The target is the Rho-binding antiterminator from Shewanella.

Target sequence, whose residues are named without a prefix: MQSYTPINCDHHDYIELACVRGYPLIIILTDGSEVRGRALTTETRADHSEWLVVKTAVHQRSIRLDSIAKISTDIEGASFSSINLK

Starting antibody Fv, with heavy (H:) and light (L:) chains each numbered sequentially: VH: QVQLVQSGGGVVQPRRSLRLSCAASGFTFSDSDMHWVRQAPGKGLEWVAVIGSDGDKKYYADSVKGRFTVSRDNSKNTLYLQMNSLRAEDTSVYYCARTREYSSPYVSGVLFLDTWGQGTLVTVSS VL: QPVLTQPPSASGSPGQRVTISCSGSSSNLILSYVNWYQQLPGTAPKLLIYSYDKRASGVPDRFSGSKSGTSASLAISGLQSEDEAVYYCAAETFSDTQPFVFGGGTKLTVL

Folding the sequences together gives this model.
Amino acid sequence: MQSYTPINCDHHDYIELACVRGYPLIIILTDGSEVRGRALTTETRADHSEWLVVKTAVHQRSIRLDSIAKISTDIEGASFSSINLK
Amino acid sequence: QVQLVQSGGGVVQPRRSLRLSCAASGFTFSDSDMHWVRQAPGKGLEWVAVIGSDGDKKYYADSVKGRFTVSRDNSKNTLYLQMNSLRAEDTSVYYCARTREYSSPYVSGVLFLDTWGQGTLVTVSS
Amino acid sequence: QPVLTQPPSASGSPGQRVTISCSGSSSNLILSYVNWYQQLPGTAPKLLIYSYDKRASGVPDRFSGSKSGTSASLAISGLQSEDEAVYYCAAETFSDTQPFVFGGGTKLTVL
Repeated sequence: MQSYTPINCDHHDYIELACVRGYPLIIILTDGSEVRGRALTTETRADHSEWLVVKTAVHQRSIRLDSIAKISTDIEGASFSSINLK
Repeated sequence: QVQLVQSGGGVVQPRRSLRLSCAASGFTFSDSDMHWVRQAPGKGLEWVAVIGSDGDKKYYADSVKGRFTVSRDNSKNTLYLQMNSLRAEDTSVYYCARTREYSSPYVSGVLFLDTWGQGTLVTVSS
Repeated sequence: QPVLTQPPSASGSPGQRVTISCSGSSSNLILSYVNWYQQLPGTAPKLLIYSYDKRASGVPDRFSGSKSGTSASLAISGLQSEDEAVYYCAAETFSDTQPFVFGGGTKLTVL
């Protein structure tokens, strides 16, 4: 298990904005995997790692912030279209 | 001994109704989301419906939406599929399946169907 | 519509190794976690592999899964006559009308 590395503050701010606005995200992980979902919130776990919680159509999924390489949204009027975190 | 035992299939005429049952044992039924998956003769697997663990979230394939209703009785450890307005294309073996969740150090909420019932044949013919 | 593509058939002799590929044709699928199921004749599907490469409980280690770029593979080594079955890959999707999609299945024939 890799130790958690906090992400940079500007990147964290984009994730928080996505959660506040409820953006539908396409999330690319550092291993190349893709996760899609509507941004809900971030959570801090007992080991102090921070996670993005997204809602899919039938489920929720959580992604550790330091495993995210890229987030994208195609919603009209969004404050960003794509942010590279790695 | 996780088990899902199905019942309720048969031969029915078009536009009639049928109710399938799936009885669970060997696990805490109320902790698991449950799915229905069907397989037409000689064809592959097709997802049909899911119901959340407490019975409040229900989702359906477009091919059955408005005609099929998934439900559960957690006090009886039983999952149901009510099939109304049956059509010839609904002819299939119907499987119930239990959802499990895998969590890695980096991603949680990865779902898979780990345990399947034995299947129940539904034949819709004139 | 998300689609998982598998070869329709595969074959091998006892003791050989065979691989079965699975690739997605939709951007909302190819990068999702892939599961593998075995369906023996006349029976329900049985989970073999989840999350690309994790073996389900009780599955022999001659079954293995892997990910390579945009596709997934199931490998069966030490092929046995009892392995004759249809093998399905499956993945979650983003769709609430098809939250799981299955590949078309690969019919494995053992000599």

Every structure and binding effect described here is computed, not measured.

## Round 1

Do H:E101P and L:L31V hurt or help binding?

Prediction: They hurt badly, and the starting design remains the reference. H:E101 only grazes target H59, as L:L31 does E34, yet the variant cannot be placed reliably. Such faint contacts explain little, though proline may distort CDR-H3.

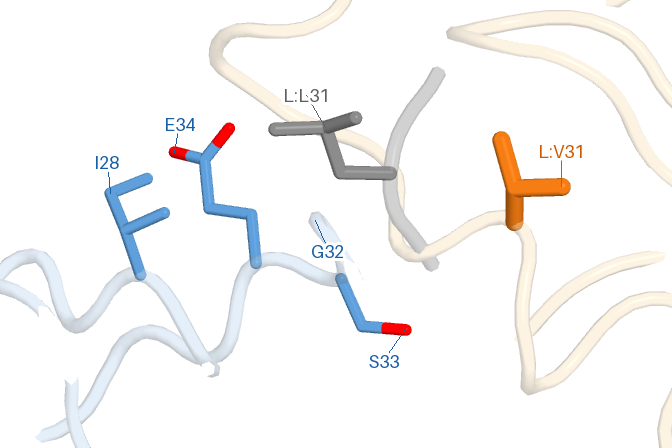
L:L31V overlaid on the reference pose near G32, S33 and E34, with the old side chain gray, the new orange and target residues blue. These views use one predicted model apiece and draw its polar contacts as dashes; a bond that most other predictions lack is treated as absent in the text.

## Round 2

Do L:E92S and L:P99V leave affinity intact?

Prediction: No, it drops sharply, and neither is kept. In CDR-L3, L:E92 forms a salt bridge with R61 and L:P99 rests on V58. The variant has no dependable binding position, perhaps because it loses the negative charge, proline's rigidity or both.

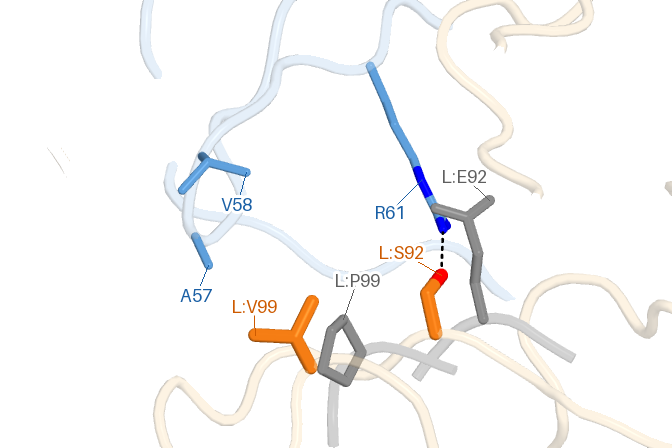
L:E92S and L:P99V with target A57, V58 and R61.

## Round 3

Would H:G109D and H:L111Y compromise the binder's hold?

Prediction: Yes, severely, so the reference stands. In CDR-H3, H:G109 skims H59, Q60 and R61, while H:L111 lies against H59. Larger side chains may crowd this stretch, but the variant's placement is too uncertain to tell.

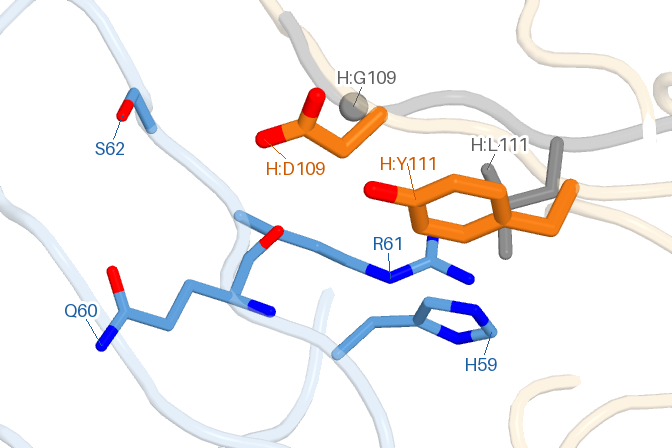
H:G109D and H:L111Y beside target H59 through S62.

## Round 4

Do H:V110W and L:E92W help binding or hurt it?

Prediction: They hurt greatly and are discarded. H:V110 brushes R61, the salt-bridge partner of L:E92. Tryptophans remove that charge pairing and add considerable bulk, which may be why no convincing complex emerges.

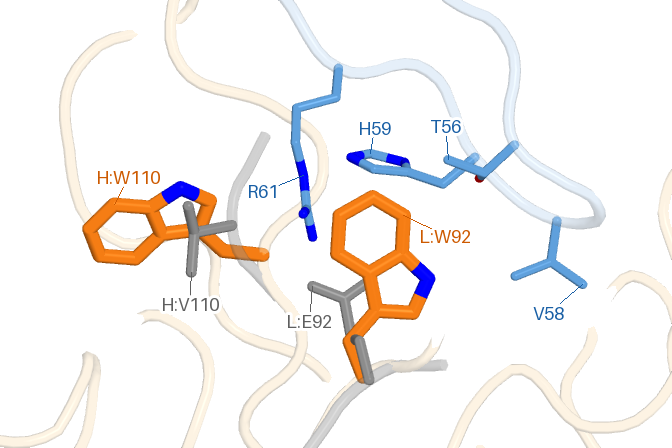
H:V110W and L:E92W overlaid on the reference pose near target T56, V58, H59 and R61.

## Round 5

Is affinity unchanged by H:V110I and L:N28S?

Prediction: No, it increases, and this becomes the reference. Before and after, H:110 only grazes R61 and L:28, in CDR-L1, only grazes R36. The benefit may be indirect: H:S108 gains a hydrogen bond to the S62 backbone and L:K67 gains one to S33, although L:P99 leaves V58.

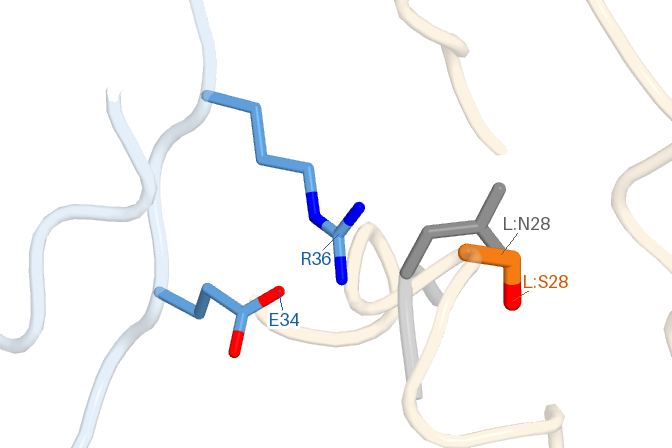
L:N28S near target E34 and R36.

## Round 6

Would H:Y106T and L:S32R loosen the hold?

Prediction: Yes, likely, and both are dropped. In CDR-H3, threonine preserves the backbone pairing with R64 and packing against R64 and S67, but loses tyrosine's hydrogen bond to the Q2 backbone. In CDR-L1, serine touches S33 and hydrogen-bonds to the E34 backbone, whereas arginine, possibly too long here, finds no lasting partner.

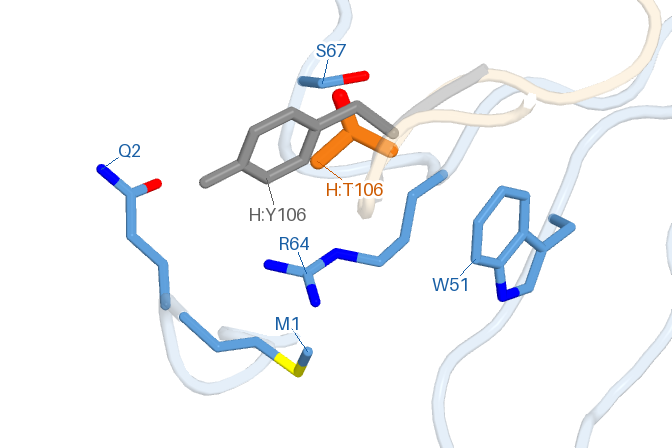
H:Y106T with target Q2, R64 and S67.

## Round 7

Do H:S108L and L:F94I hurt or help?

Prediction: They hurt, so the reference stays. H:L108 retains the backbone pairing with S62 and packs against W51 and S62, but its side chain cannot hydrogen-bond as serine's does. In CDR-L3, isoleucine keeps phenylalanine's contact with R36 but not T56, and L:K67 releases S33. The added packing apparently cannot cover these losses.

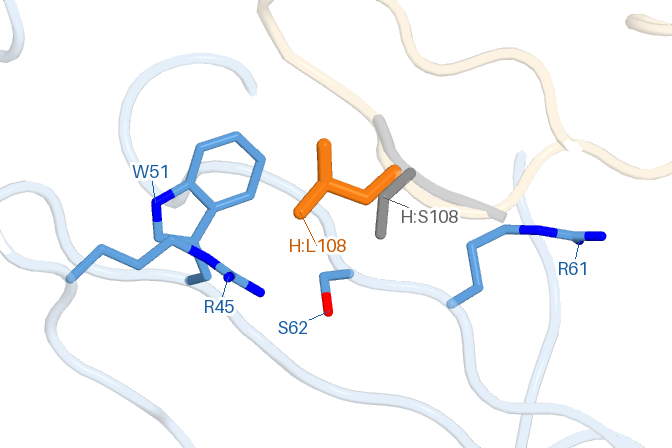
H:S108L among target R45, W51, R61 and S62.

## Round 8

Do L:S28N and L:A56P leave affinity intact?

Prediction: Yes, it is about the same, and neither is adopted. Restoring asparagine ends a faint contact with R36, and neighboring L:S27 loses its backbone hydrogen bond to that residue. L:56, in CDR-L2, has no stable contact either way. This suggests that serine at L:28 is not essential to the earlier gain.

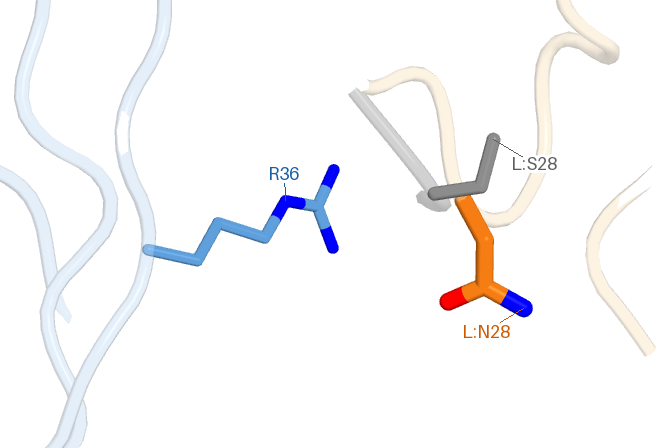
L:S28N beside target R36.

## Round 9

Would H:L111N and L:T93F compromise the hold?

Prediction: Unlikely; it probably stays the same, as does the reference. Asparagine keeps leucine's packing against H59 and adds a hydrogen bond, while phenylalanine brings the previously unengaged L:93 onto R36. H:D33 and L:I30 also gain contacts, but L:S27 loses its bond to R36 and L:S32 leaves S33. Gains and losses may cancel.

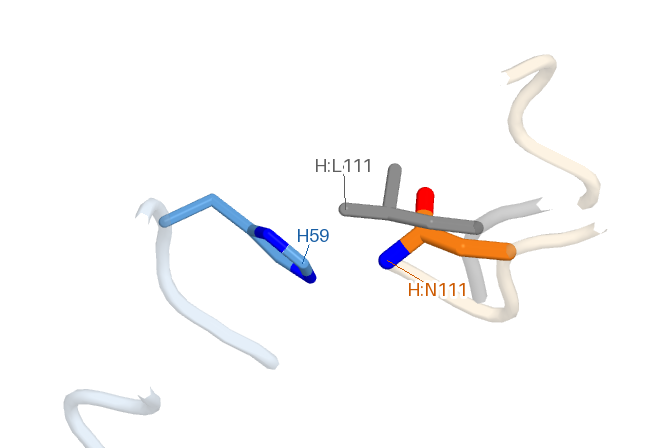
H:L111N beside target H59.

## Round 10

Do H:S108T and L:F94H hurt or help binding?

Prediction: They help, giving a new reference. Threonine keeps serine's hydrogen bonds to S62 and adds packing there, consistent with having both a hydroxyl and a methyl group. Histidine retains phenylalanine's contact with R36 but not T56. Elsewhere, H:V107 reaches I63, while L:S32 and L:K67 release S33. Either replacement could be responsible.

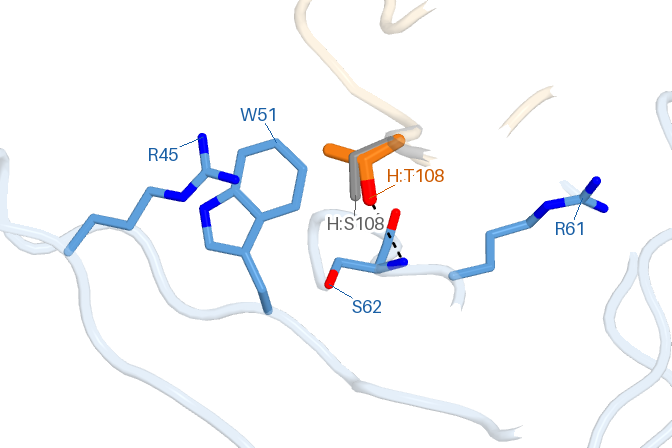
H:S108T among target R45, W51, R61 and S62.

## Round 11

Is affinity preserved with H:T108S and L:V34I?

Prediction: Yes, roughly, and the reference is unchanged. Serine keeps only threonine's backbone pairing with S62, and L:34 in CDR-L1 stays off the target. CDR-H2 loses packing on A57 and V58 as L:P99 regains V58. Threonine alone therefore may not explain the previous improvement.

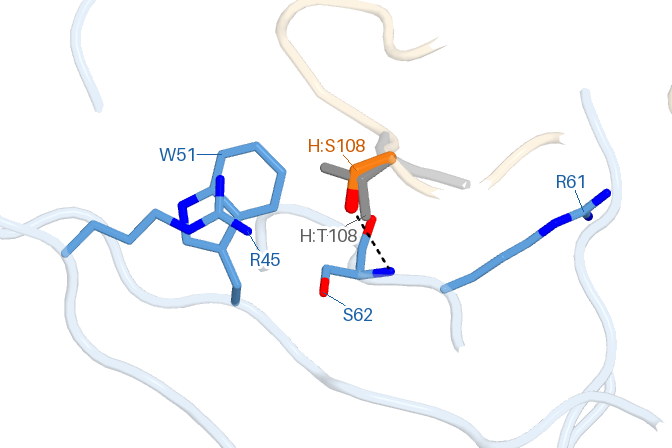
H:T108S among target R45, W51, R61 and S62.

## Round 12

Would H:V50L and H:P105I weaken the hold?

Prediction: Unlikely; it stays similar, and neither is carried forward. H:50 in CDR-H2 still meets V58, while H:105 in CDR-H3 shifts from M1 to Q2. H:Y106 loses its bond to Q2, other CDR-H2 contacts fade, and L:P99 returns to V58. Both sites seem to tolerate another nonpolar residue.

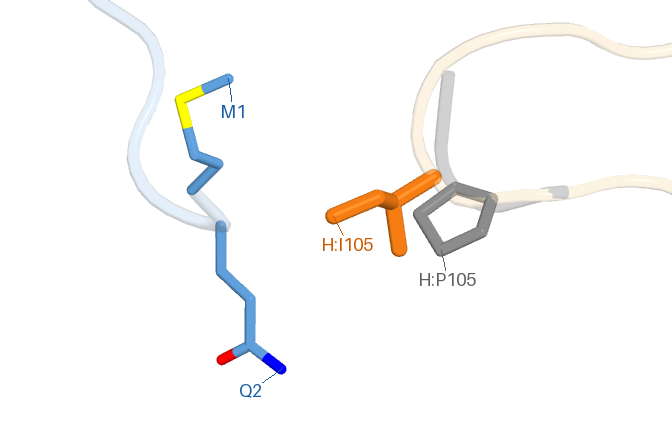
H:P105I near target M1 and Q2.

## Round 13

Do H:G109S and H:L111Y help or hurt?

Prediction: They hurt and are set aside. Serine keeps glycine's backbone hydrogen bond to R61 and adds a bond to the Q60 backbone. Tyrosine packs against H59 as leucine does and also hydrogen-bonds to it. H:V50 loses V58, but the contacts mostly look favorable and do not explain the decline.

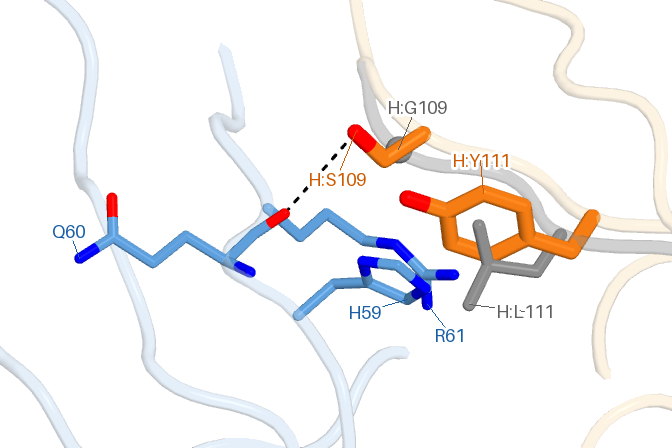
H:G109S and H:L111Y with target H59, Q60 and R61.

## Round 14

Do L:L29H and L:S32Y leave affinity intact?

Prediction: No, it drops, and the reference stands. L:29 merely trades a glancing contact with E34 for one with R36. Tyrosine at L:32 leans on E34 but lacks serine's hydrogen bond to its backbone. As in round 6, a large residue may be unable to make this close approach to the target strand.

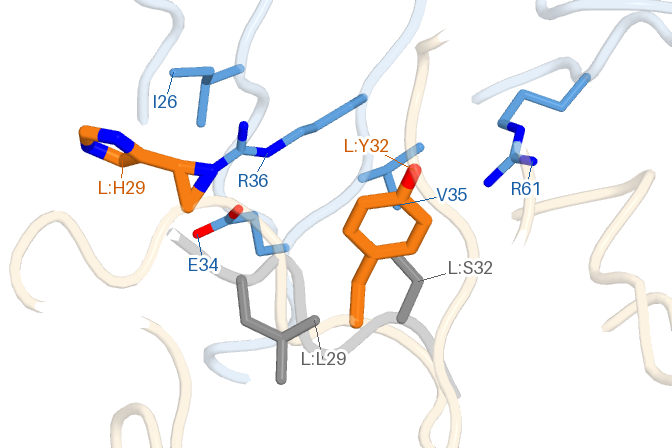
L:L29H and L:S32Y near target E34, V35 and R36.

## Round 15

Would H:Y106V and L:I30Q compromise the hold?

Prediction: Unlikely; it hardly changes, and neither is kept. Valine loses the bond to Q2 but preserves the backbone pairing with R64 and packing against R64 and S67. L:30 goes from packing against E34 to brushing E34 and R36. The Q2 bond seems dispensable, which casts suspicion on L:S32R in round 6.

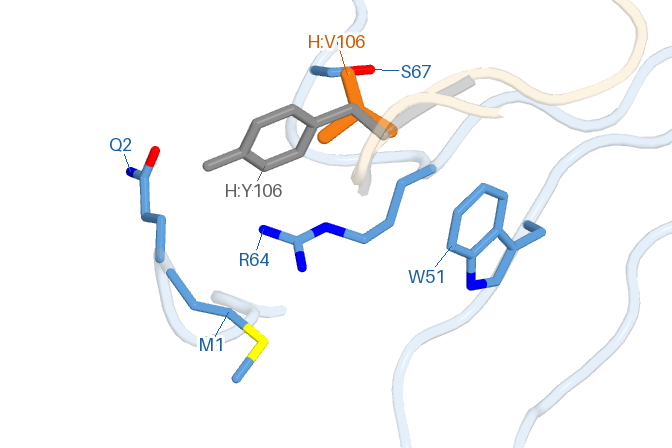
H:Y106V with target Q2, R64 and S67.

## Round 16

Do H:G52L and H:G109N hurt or help binding?

Prediction: They help, and the variant becomes the reference. In CDR-H2, leucine reaches V58 and H59 where glycine has no stable contact, while H:V50, H:K57 and H:Y59 give up some packing on that target loop. Asparagine keeps the backbone bond to R61 and adds a hydrogen bond to the Q60 backbone. H:D33 also bonds to H59, and H:T108 to R61. Together, the replacements appear to fit this stretch better.

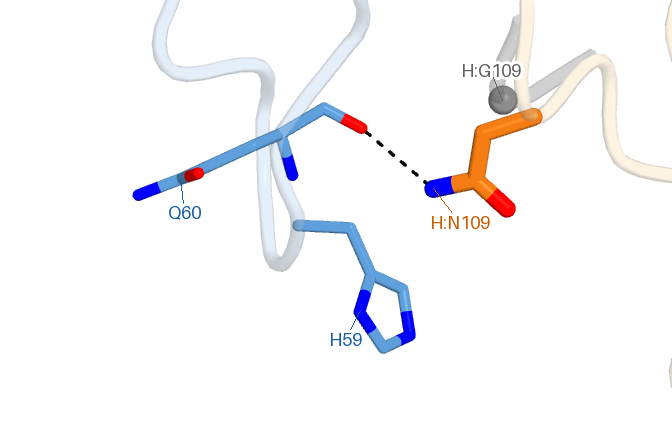
H:G109N beside target H59 and Q60.

## Round 17

Is affinity intact after H:L111Y and L:T93S?

Prediction: No, it falls, and both are dropped. H:111 still lies against H59 and L:93 still grazes A57. However, H:L52 leaves V58, and H:T108 exchanges its R61 bond and S62 packing for contact with W51. Tyrosine's bulk may displace its neighbors, which would also fit rounds 3 and 13.

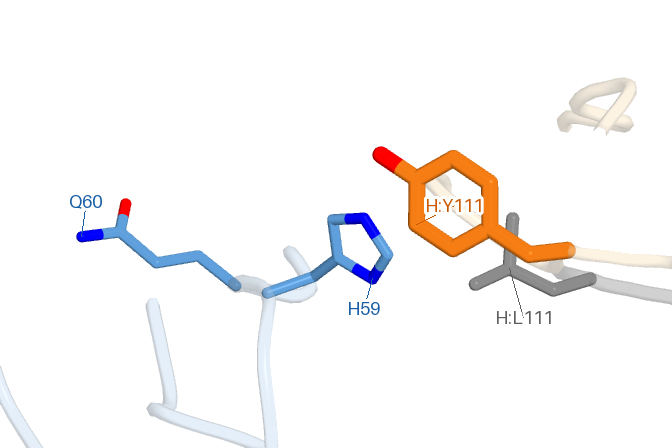
H:L111Y beside target H59 and Q60.

## Round 18

Would L:L31R and L:D96S loosen the hold?

Prediction: Unlikely; it stays about level, and the reference remains. Where leucine only brushes E34, arginine packs against S33 and E34, forming a salt bridge and a backbone pairing with the latter. L:96 still skims A57 and V58. Meanwhile, H:L52 loses V58 and H59, and H:D33 loses H59, possibly offsetting the light chain's gains.

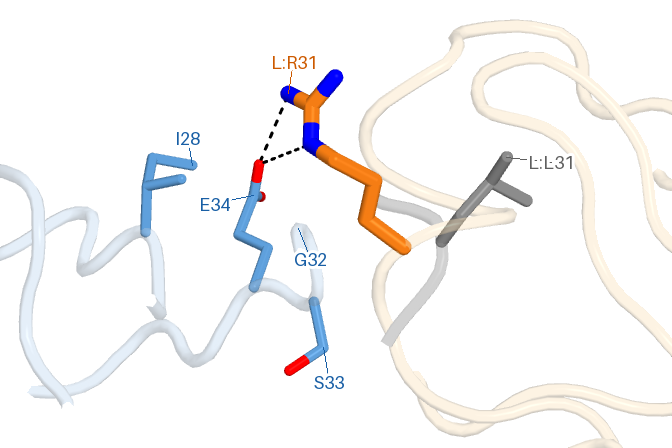
L:L31R near target G32, S33 and E34.

## The resulting design

The best design comes from round 16 and is predicted to bind far better than the start. It carries H:G52L, H:S108T, H:G109N, H:V110I, L:N28S and L:F94H.

Its sequence: VH: QVQLVQSGGGVVQPRRSLRLSCAASGFTFSDSDMHWVRQAPGKGLEWVAVILSDGDKKYYADSVKGRFTVSRDNSKNTLYLQMNSLRAEDTSVYYCARTREYSSPYVTNILFLDTWGQGTLVTVSS VL: QPVLTQPPSASGSPGQRVTISCSGSSSSLILSYVNWYQQLPGTAPKLLIYSYDKRASGVPDRFSGSKSGTSASLAISGLQSEDEAVYYCAAETHSDTQPFVFGGGTKLTVL

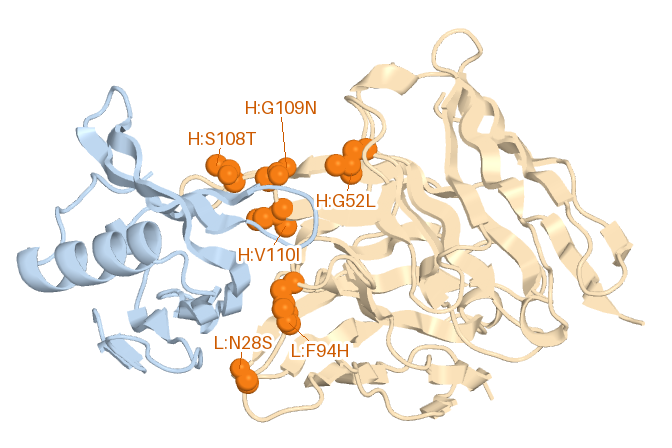
The final complex, with the target pale blue, the binder pale orange and side chains changed from the start as orange spheres.

## What does this target want from a binder?

The predictions favor a CDR-H3 that hydrogen-bonds along the target strand from Q60 to R64. H:106 pairs with R64 through its backbone and can be tyrosine or valine, while H:V107 supplies nonpolar packing against R61 and I63. A small hydroxyl side chain suits H:108, and asparagine at H:109 reaches the Q60 backbone.

Beside that strand, the favored design covers V58 and H59 with leucines at H:52 and H:111, supported by H:Y59 and a hydrogen bond from H:D33. Its light chain offers acidic L:E92 to R61, small polar L:S32 to the E34 backbone and the L:H94 ring to R36.

Because replacements come in pairs, individual preferences remain inferences. The predictions argue against removing the charge at L:92, enlarging L:32, or placing leucine at H:108 or tyrosine at H:111. They also favor judging the whole interface, since new contacts at one loop often accompany losses at another.